A lysine on a helix of the target, an arsenate reductase-related protein from Tolumonas, stood out at this site: the starting binder surrounded it with both acidic and hydrophobic side chains. That binder was a helical miniprotein of 94 residues. All structures and outcomes described here were computed, and none was tested by experiment.

Target sequence: MAVTIYGIKTCDSVKKAQNWLKQNNIAFELIDFKQTPPDEAQISQWCQSAGWEKLLNKQSKTFRELPPEQKVVHDEEQAIALMHQFPLLIKRPVLVSEENIMIGFSESAYNSLIN

Starting binder sequence: SPEERERARLIAFVRFARRTLAALIEERRGLRGMAEKAEDLDSAFDRFLREARTVELEDAEQLYDNVLFALGQVLTEREFEGLFVAFEAYRAAQ

Co-folded model of the target and the binder:
């Protein structure tokens, strides 16, 4: 099973996801948003699978510090553009495999990868 | 310096949040499906408060975002926004 984890390497939930994968002997690659920001096509793919509302982190310091006009997000196209401009708005980790895209870390959700 | 003031503001907020929410977090820890989220929040508080004074500001801001995300998993949207309002009132009273 080929797995890619996207996120920020210092993020606690990204570390938890990596540790879970290691404990379960699942090979993976980490792609750090700061070094390799996702392009619009990748973000669009994730939104189509999980929904832009699940992907966009409105609680982040980055979002809270946006100009008021940018904080009003009405649809997927606006969300994709915003997350492309500010990758730190993307919830992490994003786990991508051939069959799954998972947003955030949950041990119960991740257990589905091995059952 | 601006960076020192920003770091101090982040630390003050996290300390305020931890103190203000202590009873709520313990109450919600007992609810079905909330124990892991409450534990994640405690861990995020601990790591931020342990490291934020000594790491680069950018790294302190990432640890701060871990706290905010974990807060959002435990709090309602209204409570999350209310926490910031309460913090500003607290600062004004200092």
């Amino acid at each position: 099973m080929a797995v890619t984890i996207y996120g920020i390497k210092t993020c606690d939930s990204v570390k938890k996801a990596q540790n879970w994968l290691k404990q379960n002997n699942i090979a993976f690659e980490l792609i750090d948003f700061k070094q390799t920001p996702p392009d619009e096509a990748q973000i669009s793919q994730w939104c189509q699978s999980a929904g832009w509302e699940k992907l966009l982190n409105k609680q982040s310091k980055t979002f809270r510090e946006l100009p008021p006009e940018q904080k009003v997000v009405h649809d997927e196209e606006q969300a994709i553009a915003l997350m492309h401009q500010f990758p730190l708005l993307i919830k992490r980790p994003v786990l991508v495999s051939e069959e799954n895209i998972m947003i955030g870390f949950s041990e119960s959700a991740y257990n589905s990868l091995i059952n | 310096s601006p960076e020192e003031r920003e770091r101090a503001r982040l630390i003050a907020f996290v300390r305020f949040a931890r103190r203000t929410l202590a009873a709520l977090i313990e109450e919600r820890r007992g609810l079905r499906g909330m124990a892991e989220k409450a534990e994640d929040l405690d861990s995020a508080f601990d790591r931020f408060l342990r490291e934020a004074r000594t790491v680069e500001l950018e790294d302190a801001e990432q640890l701060y975002d871990n706290v905010l995300f974990a807060l959002g998993q435990v709090l309602t949207e209204r409570e999350f926004e209310g926490l910031f309002v309460a913090f500003e009132a607290y600062r004004a009273a200092q």

The lysine, target Lys61, formed salt bridges with binder Glu6 and Glu61, lay against binder Leu10, Tyr64 and Leu68, and hydrogen-bonded through its backbone to binder Asp65. Nearby, target Arg64 met Phe80, Glu81 and Phe84 of binder helix 4. Each round made changes to the parent sequence, meaning the best binder up to that point.

## Round 1: Leu10 and Phe84

For p.Leu10Asp with p.Phe84Asp, the predicted binding verdict was unfavorable. Binder Leu10, in helix 1, had rested against target Lys61, and Phe84 against target Arg64; the variant could not be placed reliably. Aspartate complements both in charge, but probably could not cover their hydrocarbon stems.

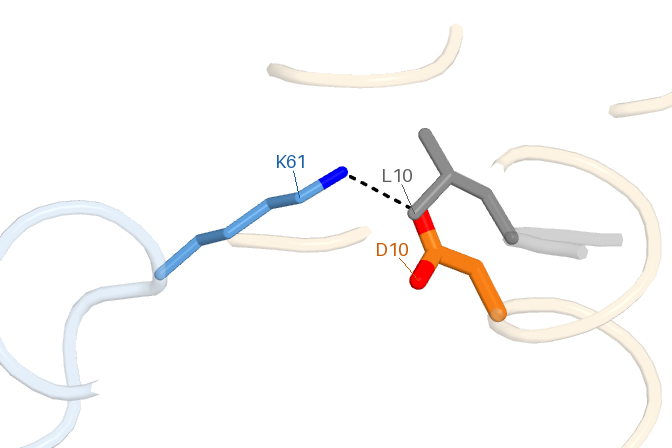
Binder p.Leu10Asp beside target Lys61, with the old side chain gray, the new one orange and the target residue blue. Only one of the repeated predictions is pictured each time, with dashes for its possible hydrogen bonds; the text follows the consensus of the predictions, so the two can differ.

## Round 2: Arg15 and Phe80

Of the parent sequence and the p.Arg15Glu, p.Phe80Trp variant, neither was the better predicted binder, so the parent stayed. Position 15 made no lasting contact in either form. Tryptophan lay against target Gln59 and Arg64 as phenylalanine had, suggesting room for a larger ring. Binder Asp40 lost its salt bridge to target Lys16 without evident cost.

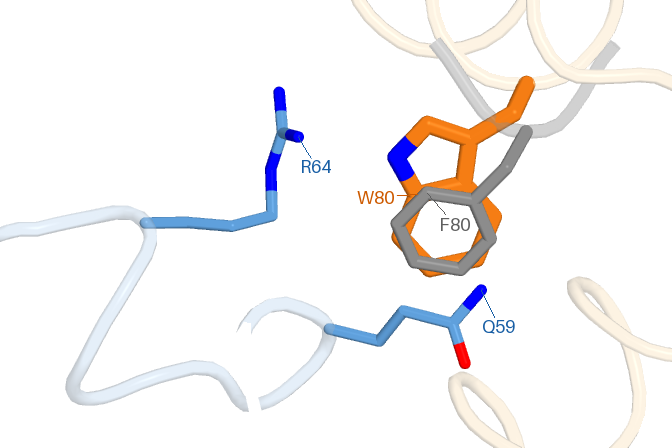
Binder p.Phe80Trp with target Gln59 and Arg64.

## Round 3: Leu10 and Glu81

Benchmarked against the parent sequence, the p.Leu10Phe, p.Glu81Val variant ranked far lower for predicted binding. No dependable complex emerged. Valine could not keep Glu81's salt bridge to target Arg64, and phenylalanine may have crowded target Lys61.

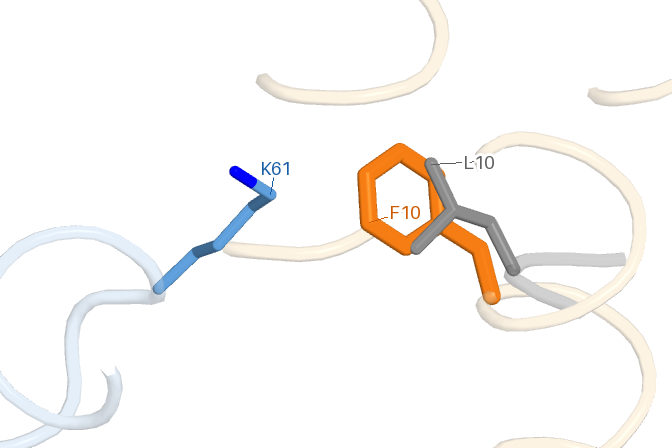
Binder p.Leu10Phe beside target Lys61.

## Round 4: Leu10 and Leu68

For p.Leu10Met with p.Leu68Trp, the computed binding verdict was strongly unfavorable. Both leucines had flanked target Lys61, with Leu68, in helix 3, also meeting target Ser60. The variant's placement was uncertain, perhaps because the bulky indole did not fit.

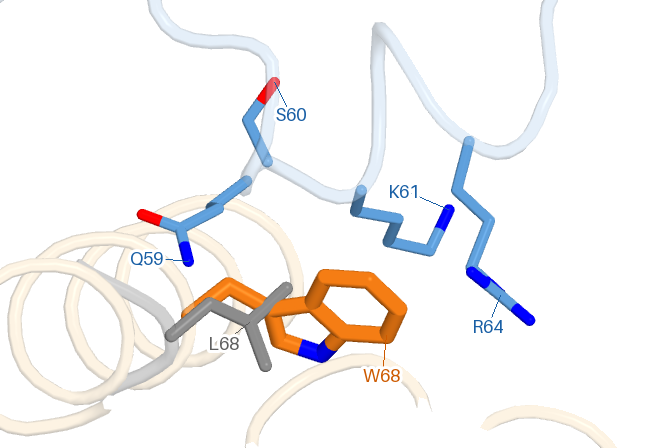
Binder p.Leu68Trp with target Gln59, Ser60, Lys61 and Arg64.

## Round 5: Leu10 and Tyr64

Between the p.Leu10Ala, p.Tyr64Trp variant and the parent sequence, the better predicted binder was the parent, by far. Both original side chains had bordered target Lys61. Shrinking one while enlarging the other plausibly spoiled that enclosure, and no convincing binding arrangement was found.

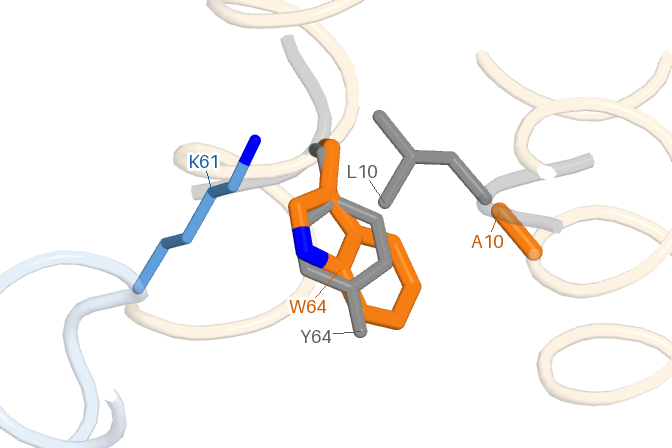
Binder p.Tyr64Trp and p.Leu10Ala around target Lys61.

## Round 6: Glu36 and Leu68

Against the parent sequence, the p.Glu36Lys, p.Leu68Gln variant ranked much lower for modelled binding. Its position on the target was unresolved. Glu36, in helix 2, had only grazed target Glu107, so the likelier cause was a polar amide replacing leucine against target Ser60 and Lys61.

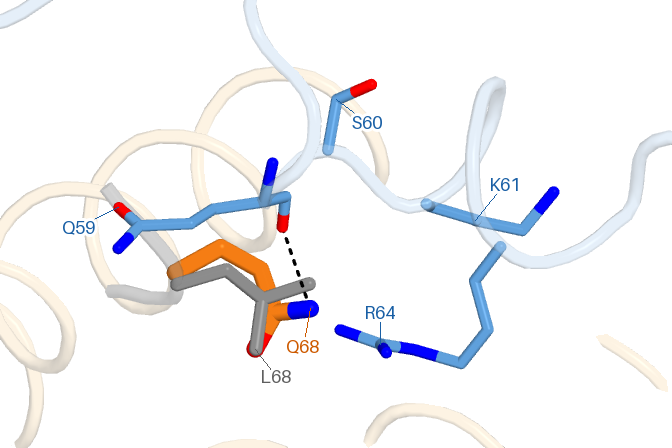
Binder p.Leu68Gln with target Gln59, Ser60, Lys61 and Arg64.

## Round 7: Glu36 and Phe69

For p.Glu36Arg with p.Phe69Asn, the predicted binding verdict was neutral, and neither change was kept. Position 69 traded packing against target Lys91 for a hydrogen bond to target Asn57, possibly an even exchange. Binder Arg36 found no steady partner. Tolerance of a positive charge there supported blaming p.Leu68Gln in round 6.

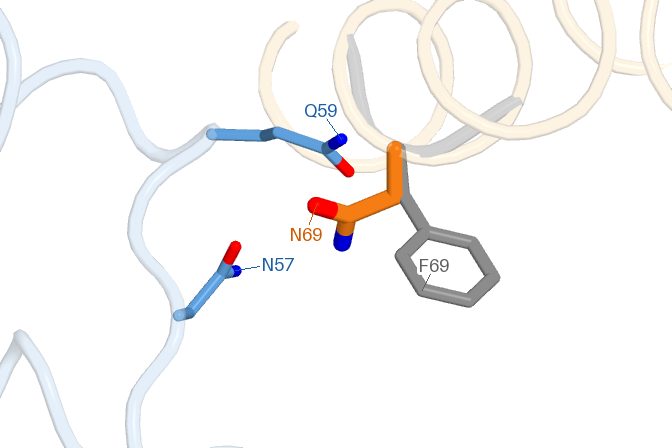
Binder p.Phe69Asn with target Asn57 and Gln59, the old binder overlaid on the new pose.

## Round 8: Glu6 and Glu61

Of the parent sequence and the p.Glu6Asp, p.Glu61Arg variant, the parent was expected to bind far better. Both glutamates had formed salt bridges with target Lys61. Shortening one and reversing the other's charge presumably undermined that pairing, though the variant's complex was too uncertain to show it.

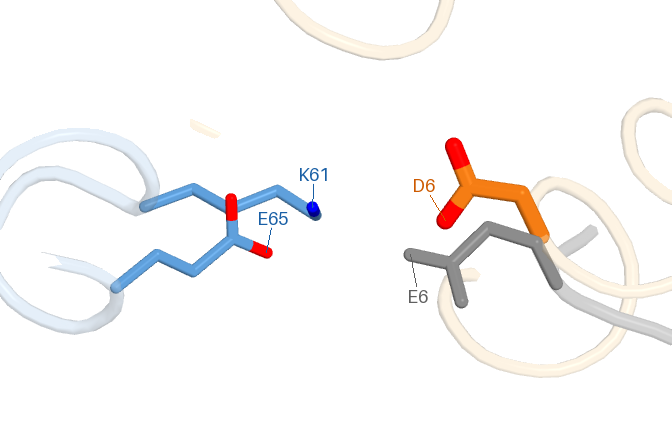
Binder p.Glu6Asp with target Lys61 and Glu65.

## Round 9: Leu10 and Leu68

Compared with the parent sequence, the p.Leu10Tyr, p.Leu68Val variant ranked far lower for predicted binding. It had no well-defined placement. Valine is hydrophobic but may have been too short to reach target Ser60 and Lys61, while tyrosine added bulk beside the same lysine.

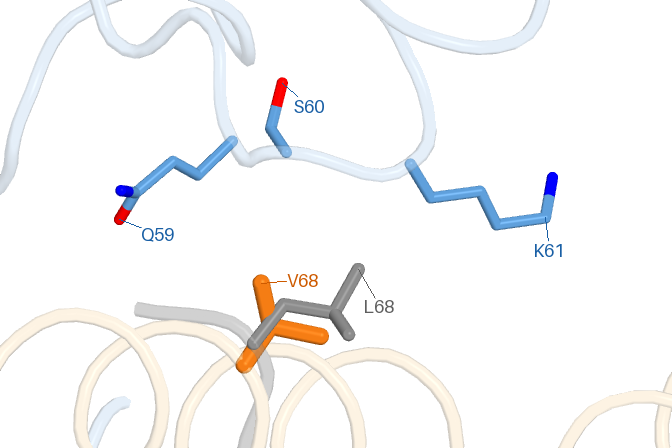
Binder p.Leu68Val with target Gln59, Ser60 and Lys61.

## Round 10: Asp65 and Phe84

For p.Asp65Asn with p.Phe84Asp, the modelled binding verdict was strongly unfavorable. Asp65 had touched target Ser60 and hydrogen-bonded to the backbone of target Lys61. A neutral amide may have weakened that bond just as target Arg64 lost its contact with the Phe84 ring. No reliable complex remained.

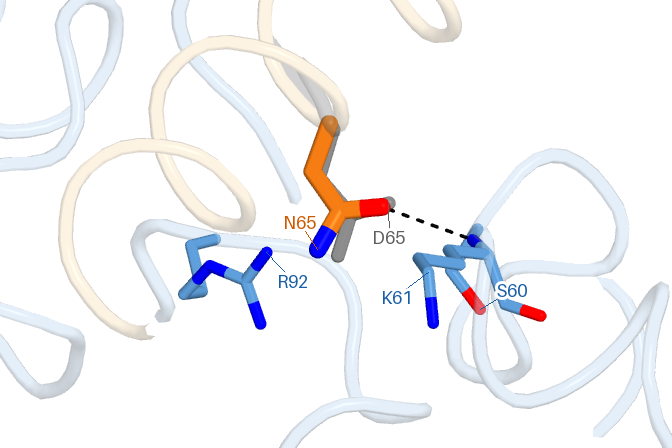
Binder p.Asp65Asn with target Ser60, Lys61 and Arg92.

## Round 11: Gln62 and Arg91

Of the parent sequence and the p.Gln62Asp, p.Arg91Met variant, the better predicted binder was the variant, by a wide margin. It became the parent sequence.

Gln62, in helix 3, had simply leaned on target Ile8, whereas Asp62 hydrogen-bonded to target Thr10 and formed a salt bridge with target Lys34. Binder Asp65 gained a salt bridge to target Arg92, and binder Asn66 gained hydrogen bonds to the backbone of target Thr10 and Asp12. The short carboxylate apparently seated helix 3 better against this polar patch. Position 91 made no lasting contact before or after, so Asp62 was the likelier cause, although it was not tested alone.

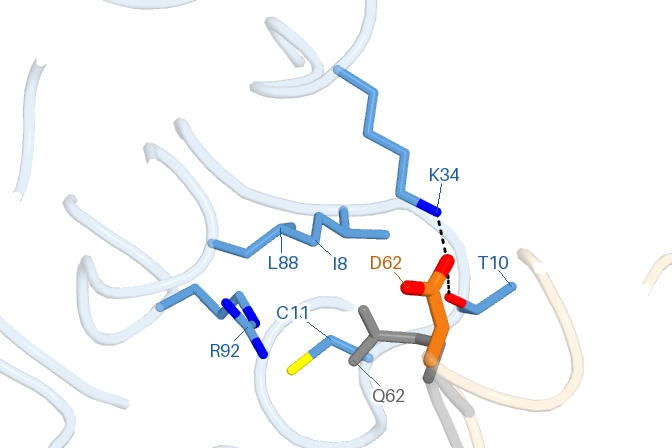
Binder p.Gln62Asp with target residues including Ile8, Thr10, Lys34 and Arg92.

## Round 12: Glu6 and Phe84

Benchmarked against the new parent sequence, the p.Glu6Lys, p.Phe84Asp variant ranked far lower for computed binding. It could not be positioned with confidence. Lysine may have repelled target Lys61, which glutamate had attracted, and the Phe84 ring beside target Arg64 was again gone.

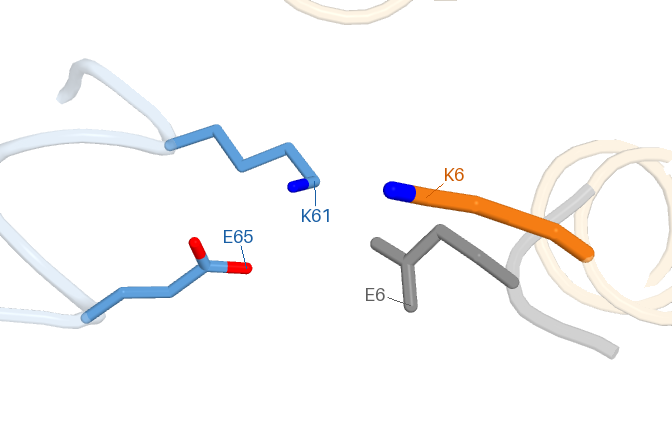
Binder p.Glu6Lys with target Lys61 and Glu65.

## Round 13: Glu6 and Arg47

For p.Glu6Lys with p.Arg47His, the predicted binding verdict was unfavorable. Position 6 lost its salt bridge to target Lys61. Arg47, in helix 2, had bonded to the backbone of target Thr10 and formed a salt bridge with target Asp12; the shorter, mostly neutral histidine only hydrogen-bonded to that aspartate. Binder Asn66 also lost its bonds to the target backbone.

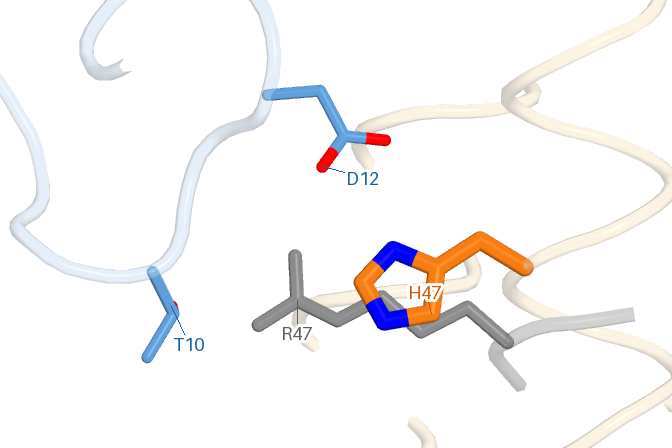
Binder p.Arg47His with target Thr10 and Asp12.

## Round 14: Leu63 and Val85

Between the parent sequence and the p.Leu63Ala, p.Val85Pro variant, the better predicted binder was the variant, and both changes were carried forward. Leu63 had only brushed target Thr10, Ala63 made no steady contact, and position 85 made none in either form. Elsewhere, contacts were lost between binder Arg47 and the target Thr10 backbone, binder Asp65 and target Ser60, and binder Asn66 and target Cys11. The contacts did not explain the gain; a small adjustment of helices 3 and 4 was one possibility.

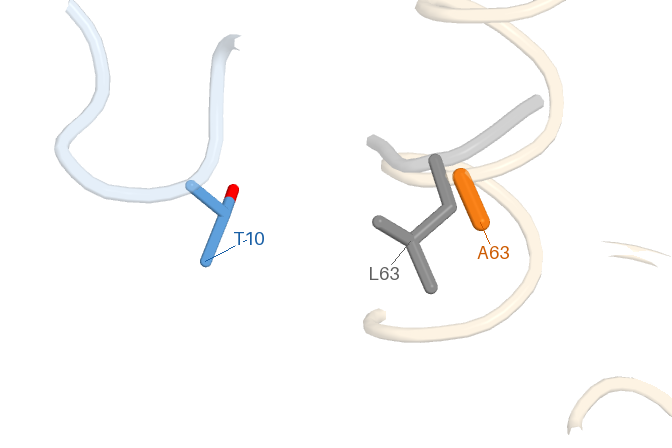
Binder p.Leu63Ala beside target Thr10.

## Round 15: Arg47 and Phe84

Against the updated parent sequence, the p.Arg47Phe, p.Phe84Leu variant ranked much lower for predicted binding. Its placement was unreliable. Phenylalanine could not replace the salt bridge to target Asp12, and leucine may have been a poor substitute for a flat ring against target Arg64.

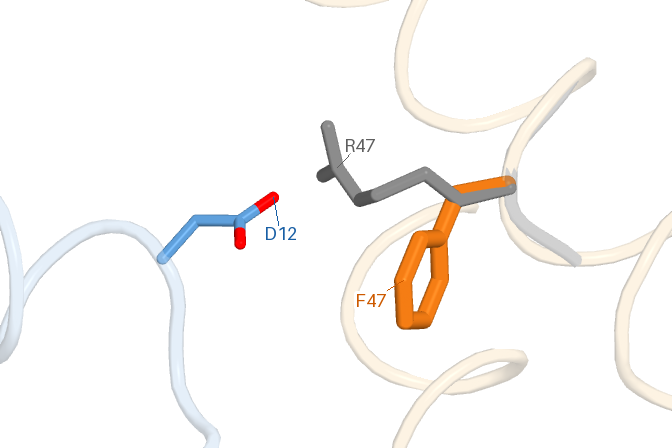
Binder p.Arg47Phe with target Asp12, the variant overlaid on the earlier design's pose.

## Round 16: Glu36 and Phe69

For p.Glu36Pro with p.Phe69Met, the computed binding verdict was strongly unfavorable. In this parent, Glu36 formed a salt bridge with target Lys16; proline removed it and may have distorted helix 2. Position 69 only skimmed target Ser13 before and after, making the proline the likelier cause.

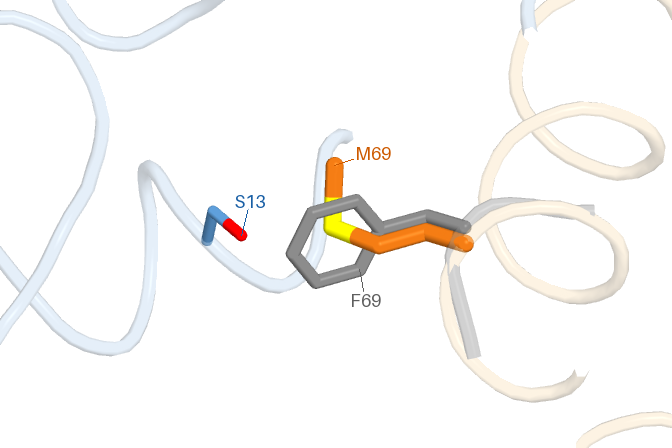
Binder p.Phe69Met beside target Ser13.

## Round 17: Arg9 and Phe80

Of the parent sequence and the p.Arg9His, p.Phe80Gln variant, the parent was by far the better predicted binder. Position 9 had no steady partner in either. Gln80 kept phenylalanine's contact with target Gln59 and added a hydrogen bond to it. Binder Arg47 regained the target Thr10 backbone but approached the like-charged target Lys15, while binder Asn66 lost its backbone bonds to target Thr10 and Asp12. The local gain seemed outweighed by shifts across the interface.

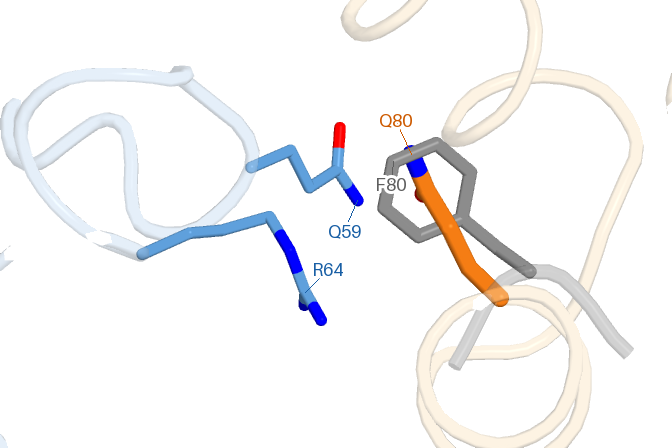
Binder p.Phe80Gln with target Gln59 and Arg64.

## Round 18: Leu68 and Phe80

Compared with the parent sequence, the p.Leu68Glu, p.Phe80Leu variant ranked far lower for modelled binding. No trustworthy complex resulted. Burying a charge where leucine had met target Ser60 and Lys61 was probably costly, and losing the ring against target Gln59 may have contributed.

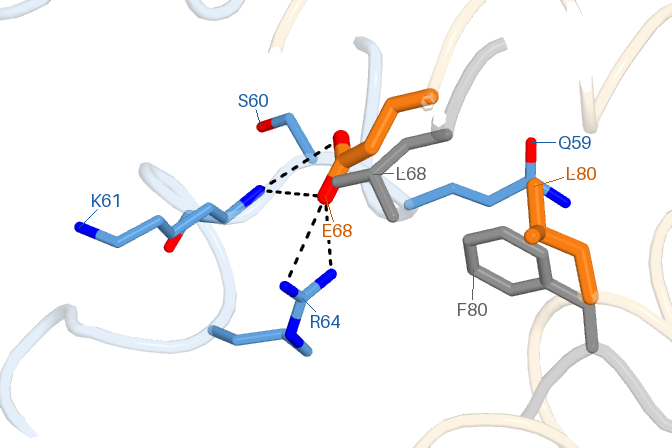
Binder p.Leu68Glu and p.Phe80Leu with target Gln59, Ser60, Lys61 and Arg64.

## Round 19: Glu6 and Phe84

For p.Glu6Ala with p.Phe84Pro, the predicted binding verdict was strongly unfavorable. Alanine could not form a salt bridge with target Lys61, while proline removed the aromatic contact with target Arg64 and, beside binder Pro85, may have broken helix 4. The binding arrangement was left undefined.

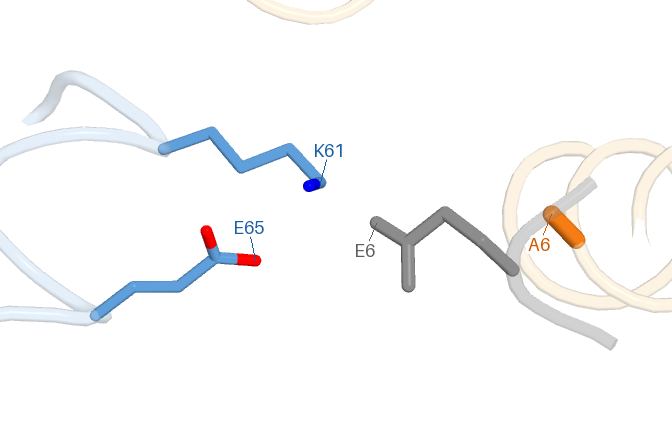
Binder p.Glu6Ala with target Lys61 and Glu65.

## The resulting design

The best design came from round 14 and carried p.Gln62Asp, p.Leu63Ala, p.Val85Pro and p.Arg91Met. It was predicted to bind far better than the start, with a confidently modelled interface.

Final binder sequence: SPEERERARLIAFVRFARRTLAALIEERRGLRGMAEKAEDLDSAFDRFLREARTVELEDAEDAYDNVLFALGQVLTEREFEGLFPAFEAYMAAQ

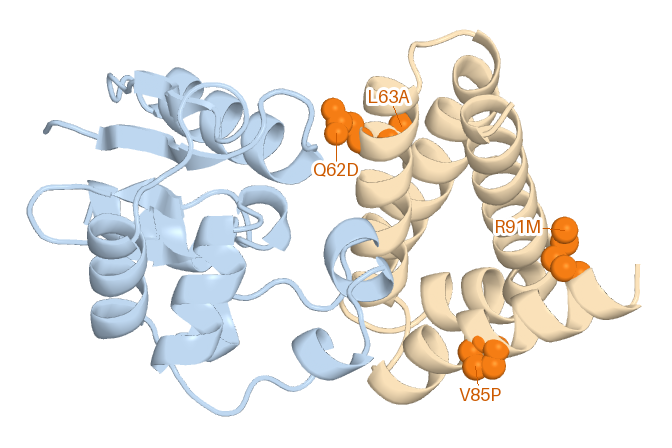
The final complex, with the target pale blue, the binder pale orange and side chains differing from the start as orange spheres.

Because changes came in pairs, individual roles remained inferences. The predictions favored enclosing target Lys61 with binder glutamates at 6 and 61 for its charge, Leu10, Tyr64 and Leu68 for its stem, and Asp65 for its backbone. They favored aromatic rings at binder positions 80 and 84 against target Gln59 and Arg64, with an acid at 81 to pair with that arginine.

Across the rest of the site, they favored matched polar groups: binder Asp62 for target Thr10, binder Asp62 and Glu58 for target Lys34, binder Asp65 for target Arg92, and binder Asn66 for the backbone of target Thr10 and Asp12. Binder Arg47 paired with target Asp12, and binder acids at 36 and 40 with target Lys16.

The predictions disfavored resizing the hydrophobic side chains around target Lys61 or making them polar, removing or reversing the neighboring acids, and giving up either interface ring on helix 4. The target's central lysine and arginine appeared to need close nonpolar packing as well as an opposite charge.